Engineer: The site on the outer-membrane lipoprotein LolB from Burkholderiales poses a mixed chemical problem: its strands carry charged arginines right beside small and nonpolar side chains, and a 63-residue minibinder has to accommodate both.

The target sequence is: MPSNPARRTPTMAWPAALPLLAALLAGCATPPPPAGEGAEPAWSGRLALLVQAEPPQRASVAFDLRGRPQRGELLLSGPLGQTLAQVRWDEAGAWLQRPDGTAERHPDMAALTEALTGAALPLAALFDWLDGRPTEVAGWKLLDLDAAAGRLHARRHAPAPLVDLRVAWQPGRP

The starting binder is: SDDDDLEFLEDQYDQFLEYLKANGLDDLDPNSEEFRKMFFDFAKDFFGDDAEEAFEKFFKKNA

The two are predicted to dock like this:
């Protein structure tokens, strides 16, 4: 690629910078994208949750999930695409941030999901289910799983309150 | 089961009505084909090939 000659500075064929111009152009290798974007599993879709407490609690949101049970990110969006919350976690804890600048830290994702929805969700099993593995979880029944179609229905029968979880995602789409 | 799907759609319908109100669309006729299609599009992704059957049962029960 030819360099941009309109960028010459001094009268002379601008001397001291000329040898380094080609080196600057050749040195534009960018670092790879941040970890978790190009190397890790990702899912996008919708989830619906009913927690049969008094009063009942309901959520229906879009999500973008990436990572693994030990470390990952979850973006939650409303039906019109508006950002509701960004969640991150690793082995040190779980962290939630909202667009208004409020932030919460929790010891782990079970605590965060309980605070957010009224029920602790089984994060490791959710990753298995999204990947098509029907992992059993104490107190939960997997009523339907079709990862090729991007559909999951699970129900917690114990402990109270009862929880109904449905997830729909686009298989093979970010 | 059929009962599980009907309960889910009843809950989704309540959320759909709130969605319509929040977007200034709460004057649509609930018996219109437009309304029914919008609700179908709102919740269909949670169903497989049985989506139309589940919605037909919901609308018949709540007719």
């Amino acid at each position: 690629m030819p360099s941009n000659p309109a960028r010459r500075t001094p009268t002379m064929a601008w001397p001291a910078a000329l040898p380094l111009l080609a080196a600057l152009l050749a040195g534009c290798a960018t670092p790879p994208p941040p970890a978790g974007e190009g190397a890790e599993p990702a899912w996008s879709g919708r989830l619906a949750l009913l927690v049969q407490a008094e009063p009942p609690q309901r959520a229906s949101v879009a999500f973008d999930l990436r990572g693994r049970p030990q470390r990952g990110e979850l973006l939650l969006s409303g039906p019109l695409g508006q950002t509701l919350a960004q969640v991150r976690w690793d082995e040190a804890g779980a962290w939630l941030q909202r667009p208004d600048g409020t932030a919460e830290r929790h010891p782990d994702m079970a605590a965060l999901t309980e605070a957010l929805t009224g029920a602790a969700l089984p994060l490791a099993a959710l990753f298995d289910w999204l990947d098509g593995r029907p992992t059993e979880v104490a107190g939960w029944k997997l009523l339907d799983l079709d990862a090729a179609a991007g559909r999951l229905h699970a129900r917690r029968h114990a402990p109270a309150p009862l929880v109904d979880l449905r997830v729909a995602w686009q298989p093979g789409r970010p | 089961s059929d009962d599980d799907d009907l309960e889910f759609l009843e809950d989704q319908y309540d959320q759909f009505l709130e969605y319509l109100k929040a977007n200034g669309l709460d004057d649509l006729d609930p018996n219109s084909e437009e309304f029914r299609k919008m609700f179908f599009d709102f919740a269909k992704d949670f169903f497989g090939d049985d989506a139309e059957e589940a919605f037909e049962k919901f609308f018949k029960k709540n007719a």

Analyst: All structures and outcomes here are computed predictions, and none is a measurement.

Engineer: Take D11->N with Y19->H in the binder's first helix. D11 forms a salt bridge with target R58, and Y19 rests on target loop residues P79 and L80. Is this variant worse at binding than the start?

Analyst: No, it is predicted to be equivalent, so the start remains the current lead. N11 hydrogen-bonds to R58, and H19 keeps only P79. The salt bridge may be replaceable.

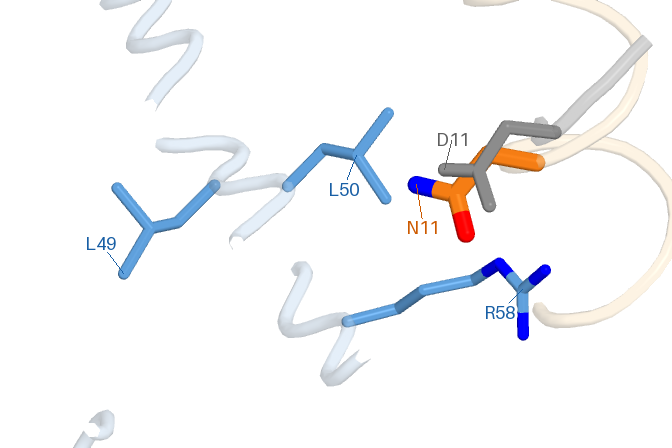
D11->N near target L49, L50 and R58, with the old side chain gray, the new one orange and target residues blue. In every panel, a dashed line is a polar contact in that particular model; the description keeps to bonds found in a majority of the models.

Engineer: Binder F46, in the second helix, lies across target R46, L47, A48, R166, V167 and A168. Does F46->V hurt binding?

Analyst: Yes, predicted binding suffers greatly, and the binder can no longer be placed reliably. Valine is probably too small to span the strands as the ring does.

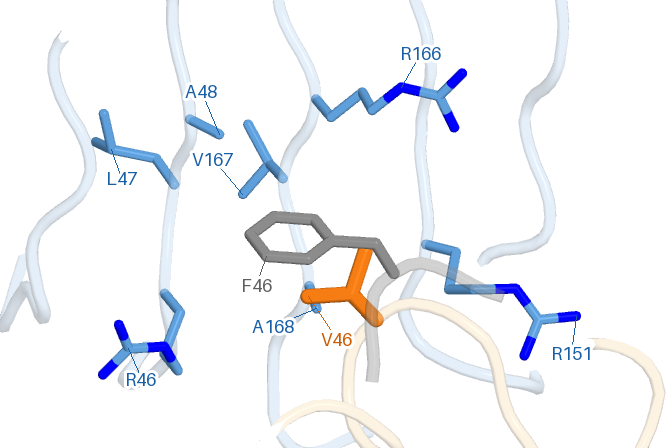
F46->V with target R46, L47, A48, R166, V167 and A168.

Engineer: Binder Q12, in the first helix, grazes target R46, A48 and S60, while D45, in the second, grazes target A168. Say whether Q12->M with D45->I raises binding.

Analyst: It doesn't; it sharply lowers predicted binding and leaves the pose uncertain. Losing a polar group may be costly, but either substitution could be responsible.

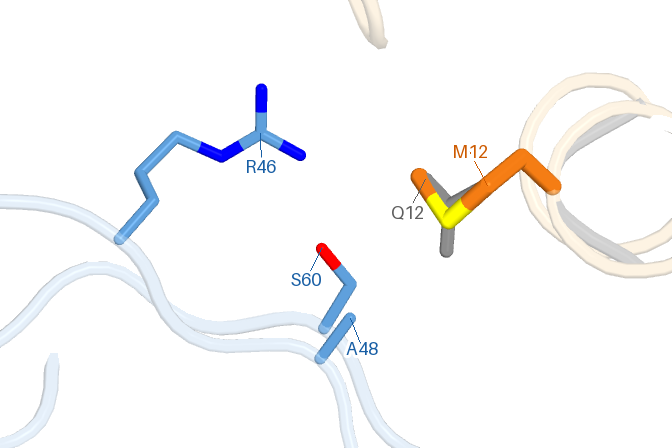
Q12->M with target R46, A48 and S60.

Engineer: A63, at the binder's tail, makes no lasting target contact. For A63->Q, which way does binding move?

Analyst: Neither way, in the prediction. Glutamine also stays clear of the target, which probably explains it.

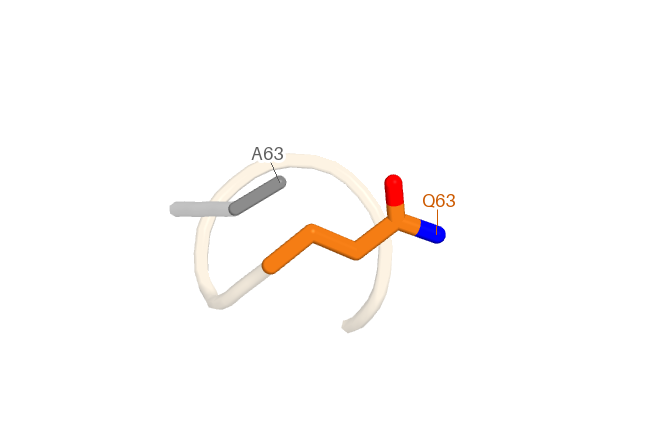
A63->Q, with no target residue near enough to draw.

Engineer: Binder loop residue L28 is also off the interface. Is the L28->I variant a stronger binder than the current lead?

Analyst: No, it is modelled as equivalent. I28 stays off the target, and binder Y19 loses its contact with target L80 at no apparent cost.

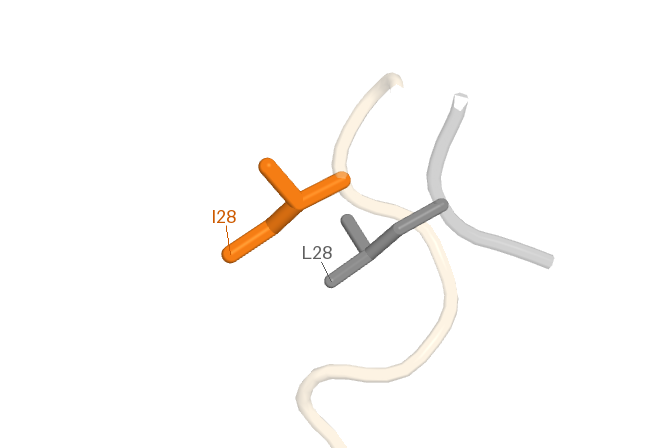
L28->I, with no target residue in drawing range.

Engineer: D4, early in the binder's first helix, forms a salt bridge with target R155. Is the D4->I variant worse at binding?

Analyst: No, it is predicted to be better and becomes the current lead. I4 lies against target R155, L162 and D164, although binder Y19 loosens from target P79. The gain may come from added nonpolar contact, from removing a negative charge near D164, or both.

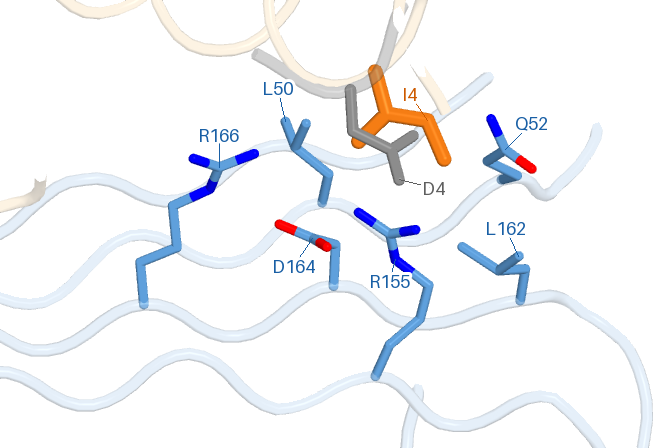
D4->I near target R155, L162 and D164, with the old binder laid onto the new pose.

Engineer: Along that helix, Q15 contacts target S60 and E18 skims target P79. Does Q15->E with E18->L hurt binding?

Analyst: No, computed binding is essentially unchanged, and neither is kept. E15 still meets S60, and L18 finds no regular partner, so the interface seems little altered.

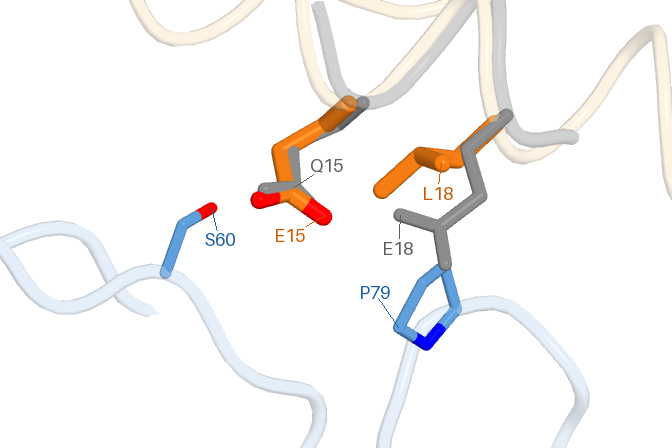
Q15->E and E18->L with target S60 and P79.

Engineer: Binder D11 now rests against target R58, and Y19 only brushes target P79. Say whether D11->I with Y19->L raises binding.

Analyst: It does in the prediction, and both join I4 in the current lead. I11 lies along R58, L19 settles on P79, and binder Q15 gains hydrogen bonds to target S60, including its backbone. Aliphatic side chains plausibly suit arginine's hydrocarbon stem and proline's ring, though the two contributions can't be separated.

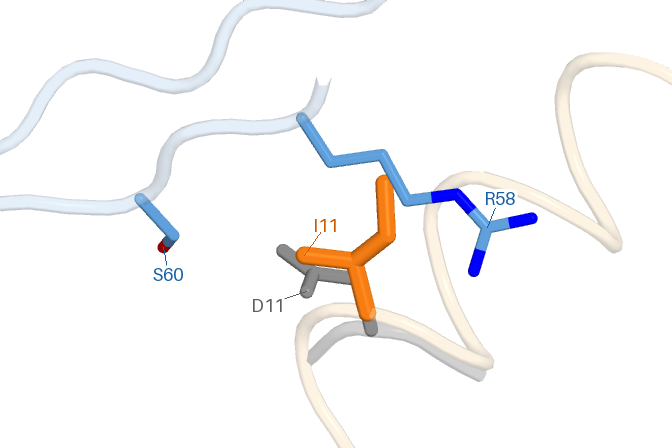
D11->I with target R58 and S60.

Engineer: Next come I4->A, Q12->H, F46->V and F47->L. I4 contacts target R155, L162 and D164, Q12 now hydrogen-bonds to target R46 and S60, F46 spans the strands, and binder loop residue F47 skims target R151 and R166. In which direction does binding go?

Analyst: Steeply downward in the prediction, with no dependable pose. F46->V was damaging alone and may be enough to explain this, so the others can't be judged.

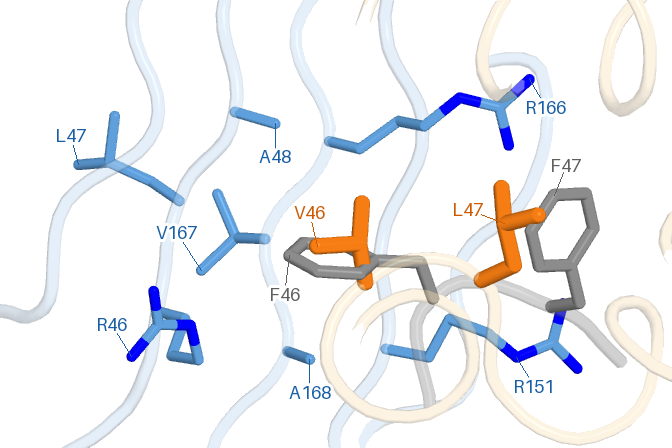
F46->V and F47->L with target R46, A48, R151, R166 and A168.

Engineer: Binder F8, in the first helix, sits on target A48 and R166, and D45 just reaches target R151 and A168. Does F8->M with D45->Q make a stronger binder?

Analyst: No, it is predicted to be weaker. M8 keeps the same partners, Q45 meets A168, and target R166 gains a backbone hydrogen bond with binder F46 and contact with binder F47. Those contacts don't explain the decline.

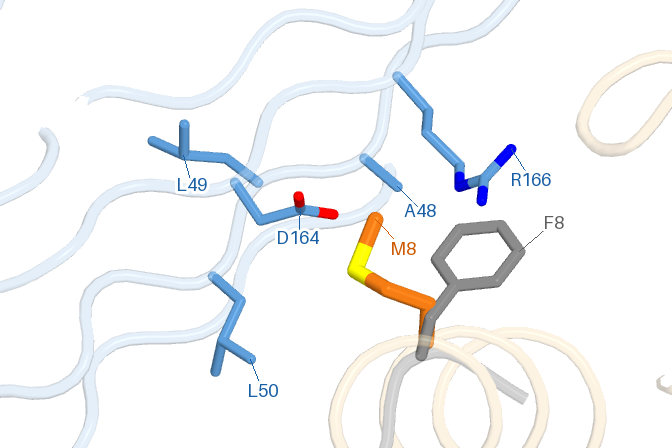
F8->M with target A48, L50 and R166.

Engineer: Consider E7->I, F8->I, L19->M and F42->Y. In the first helix, E7 touches target L50 and forms a salt bridge with R58, F8 covers target A48 and R166, and L19 meets target P79. In the second, F42 contacts target R46 and makes a backbone hydrogen bond to it. Is this variant worse?

Analyst: No, predicted binding is equivalent, and the current lead stays. The pose shifts, with I7, I8 and Y42 keeping those neighbours and M19 only skimming target L80. Binder E10 takes over the salt bridge to R58, which may compensate.

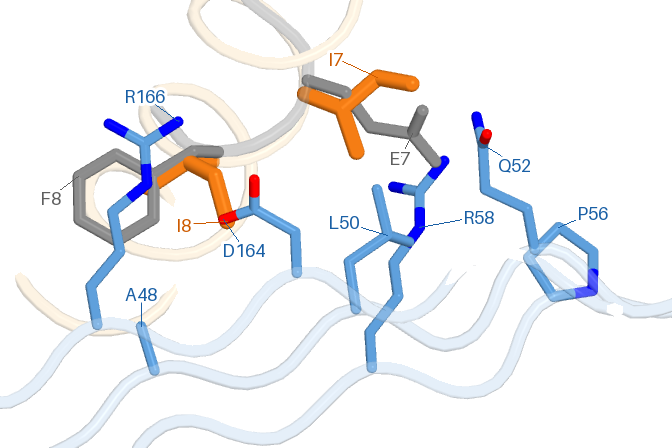
E7->I and F8->I with target A48, L50, R58 and R166.

Engineer: Binder Q15 hydrogen-bonds to target S60 and touches P79, while F8 covers target A48 and R166. Does F8->M with Q15->E hurt binding?

Analyst: Yes, it hurts modelled binding. M8 keeps its partners, and binder F46 and F47 again gain contacts with R166. E15 gains a salt bridge to target R46 but loses the bond to the S60 backbone. That loss or the missing aromatic ring could be the cause.

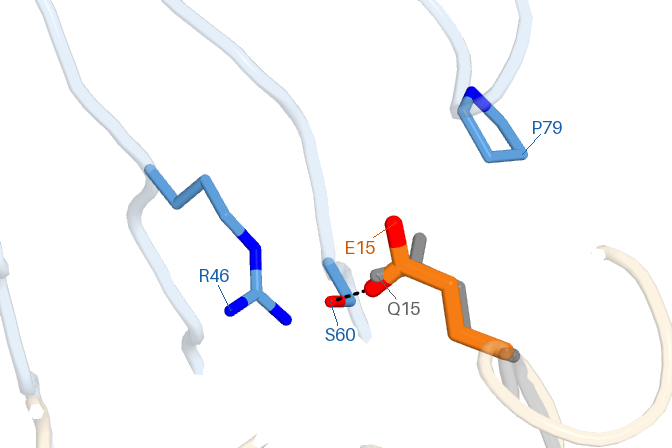
Q15->E near target R46, S60 and P79, with the old binder laid onto the new pose.

Engineer: Now take I4->F, F8->M, Q12->E and L19->Y. On the target, I4 meets R155, L162 and D164, F8 meets A48 and R166, Q12 bonds to R46 and S60, and L19 meets P79. Say whether this set raises binding.

Analyst: It doesn't; predicted binding falls a long way. F4 and M8 both reach target L50, E12 forms a salt bridge with R46, and Y19 hardly reaches P79. Binder E7 loses its salt bridge to target R58, and Q15 its hydrogen bonds to S60. Those losses may outweigh the new contacts.

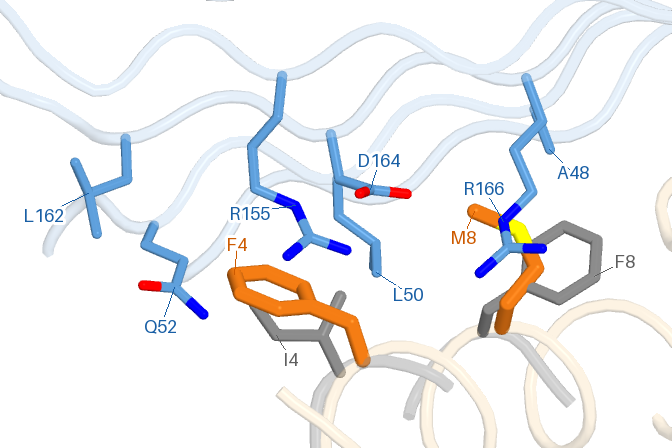
I4->F and F8->M with target A48, L50, Q52, R155, D164 and R166.

Engineer: Q12->L alone replaces the amide that bonds to target R46 and S60. Which way does binding move?

Analyst: Far downward, by prediction. The pose shifts and leucine makes only glancing contact with either residue. This suggests that glutamine's hydrogen bonds help position the binder.

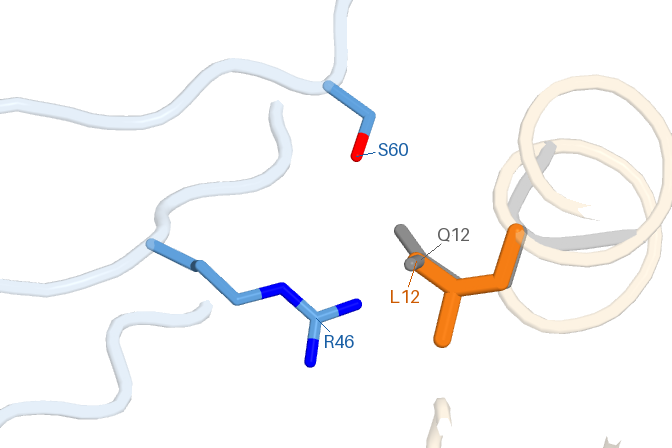
Q12->L near target R46 and S60, with the old binder laid onto the new pose.

Engineer: Take I4->S, E7->P, I11->V and A22->I, all in the first helix. On the target, I4 contacts R155, L162 and D164, E7 contacts L50 and R58, I11 contacts R58, and A22 contacts L80. Is this variant a stronger binder than the current lead?

Analyst: Yes, it is predicted to be stronger, and all four carry forward. S4 hydrogen-bonds to target R155, D164 and R166. P7 grazes L50, V11 keeps R58, and I22 rests on L80. Binder D2 gains a salt bridge to R155, though it sits near the like charge of D164. A neutral hydroxyl can both donate and accept hydrogen bonds, which may suit this mixed cluster, but no substitution is isolated.

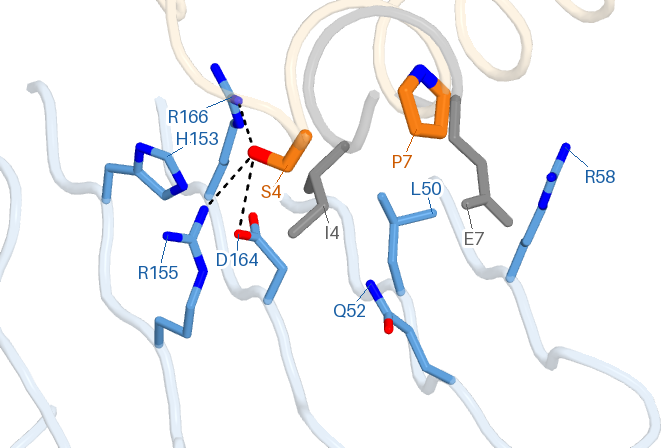
I4->S and E7->P with target L50, R58, R155, D164 and R166.

Engineer: Consider S4->N, L19->I, A43->W and F47->R. S4 makes those hydrogen bonds, L19 meets target P79, second-helix A43 brushes target R46, and F47 brushes target R151 and R166. Is this variant worse at binding?

Analyst: Yes, it is predicted to be much worse, with no trustworthy pose. Tryptophan might crowd the interface, but there are no contacts to confirm a cause.

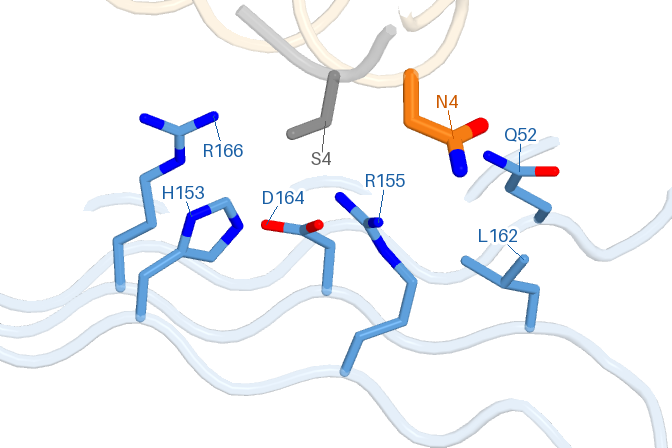
S4->N near target R155, D164 and R166, with the variant laid onto the earlier design's pose.

Engineer: Which design is best overall?

Analyst: The one carrying D4->S, E7->P, D11->V, Y19->L and A22->I. It is predicted to bind far better than the start, and its interface is modelled with confidence.

Its sequence is: SDDSDLPFLEVQYDQFLELLKINGLDDLDPNSEEFRKMFFDFAKDFFGDDAEEAFEKFFKKNA

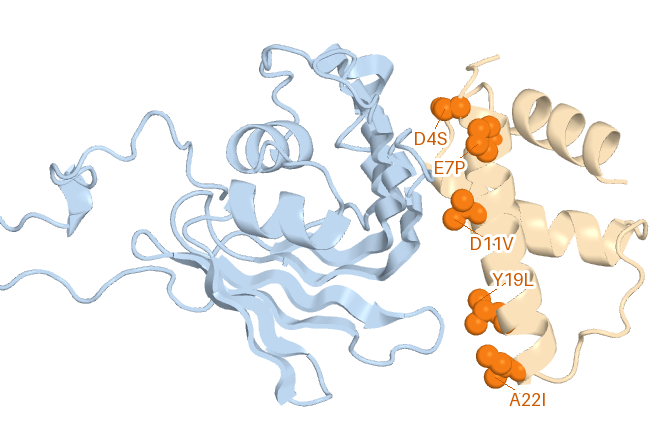
The final complex, with the target pale blue, the binder pale orange and side chains that differ from the start as orange spheres.

Engineer: What does this target want from a binder?

Analyst: The predictions most clearly favor a broad aromatic side chain at binder position 46, across the strands, and glutamine at 12, bonding to target R46 and S60. Around them, binder Q15 also bonds to S60, F42 holds target R46, D5 pairs with target R166, and F8 covers target A48 and R166.

They also favor an uncharged residue at 4, either isoleucine or serine, and aliphatic side chains at 11, 19 and 22, against target R58, P79 and L80 respectively. Of these, only isoleucine at 4 is supported by a lone substitution.

They argue against shrinking F46 to valine or replacing Q12 and, less firmly, against methionine at 8, which appears only in combinations that lose ground. Despite the target's many arginines, an added salt bridge is no guarantee of better predicted binding.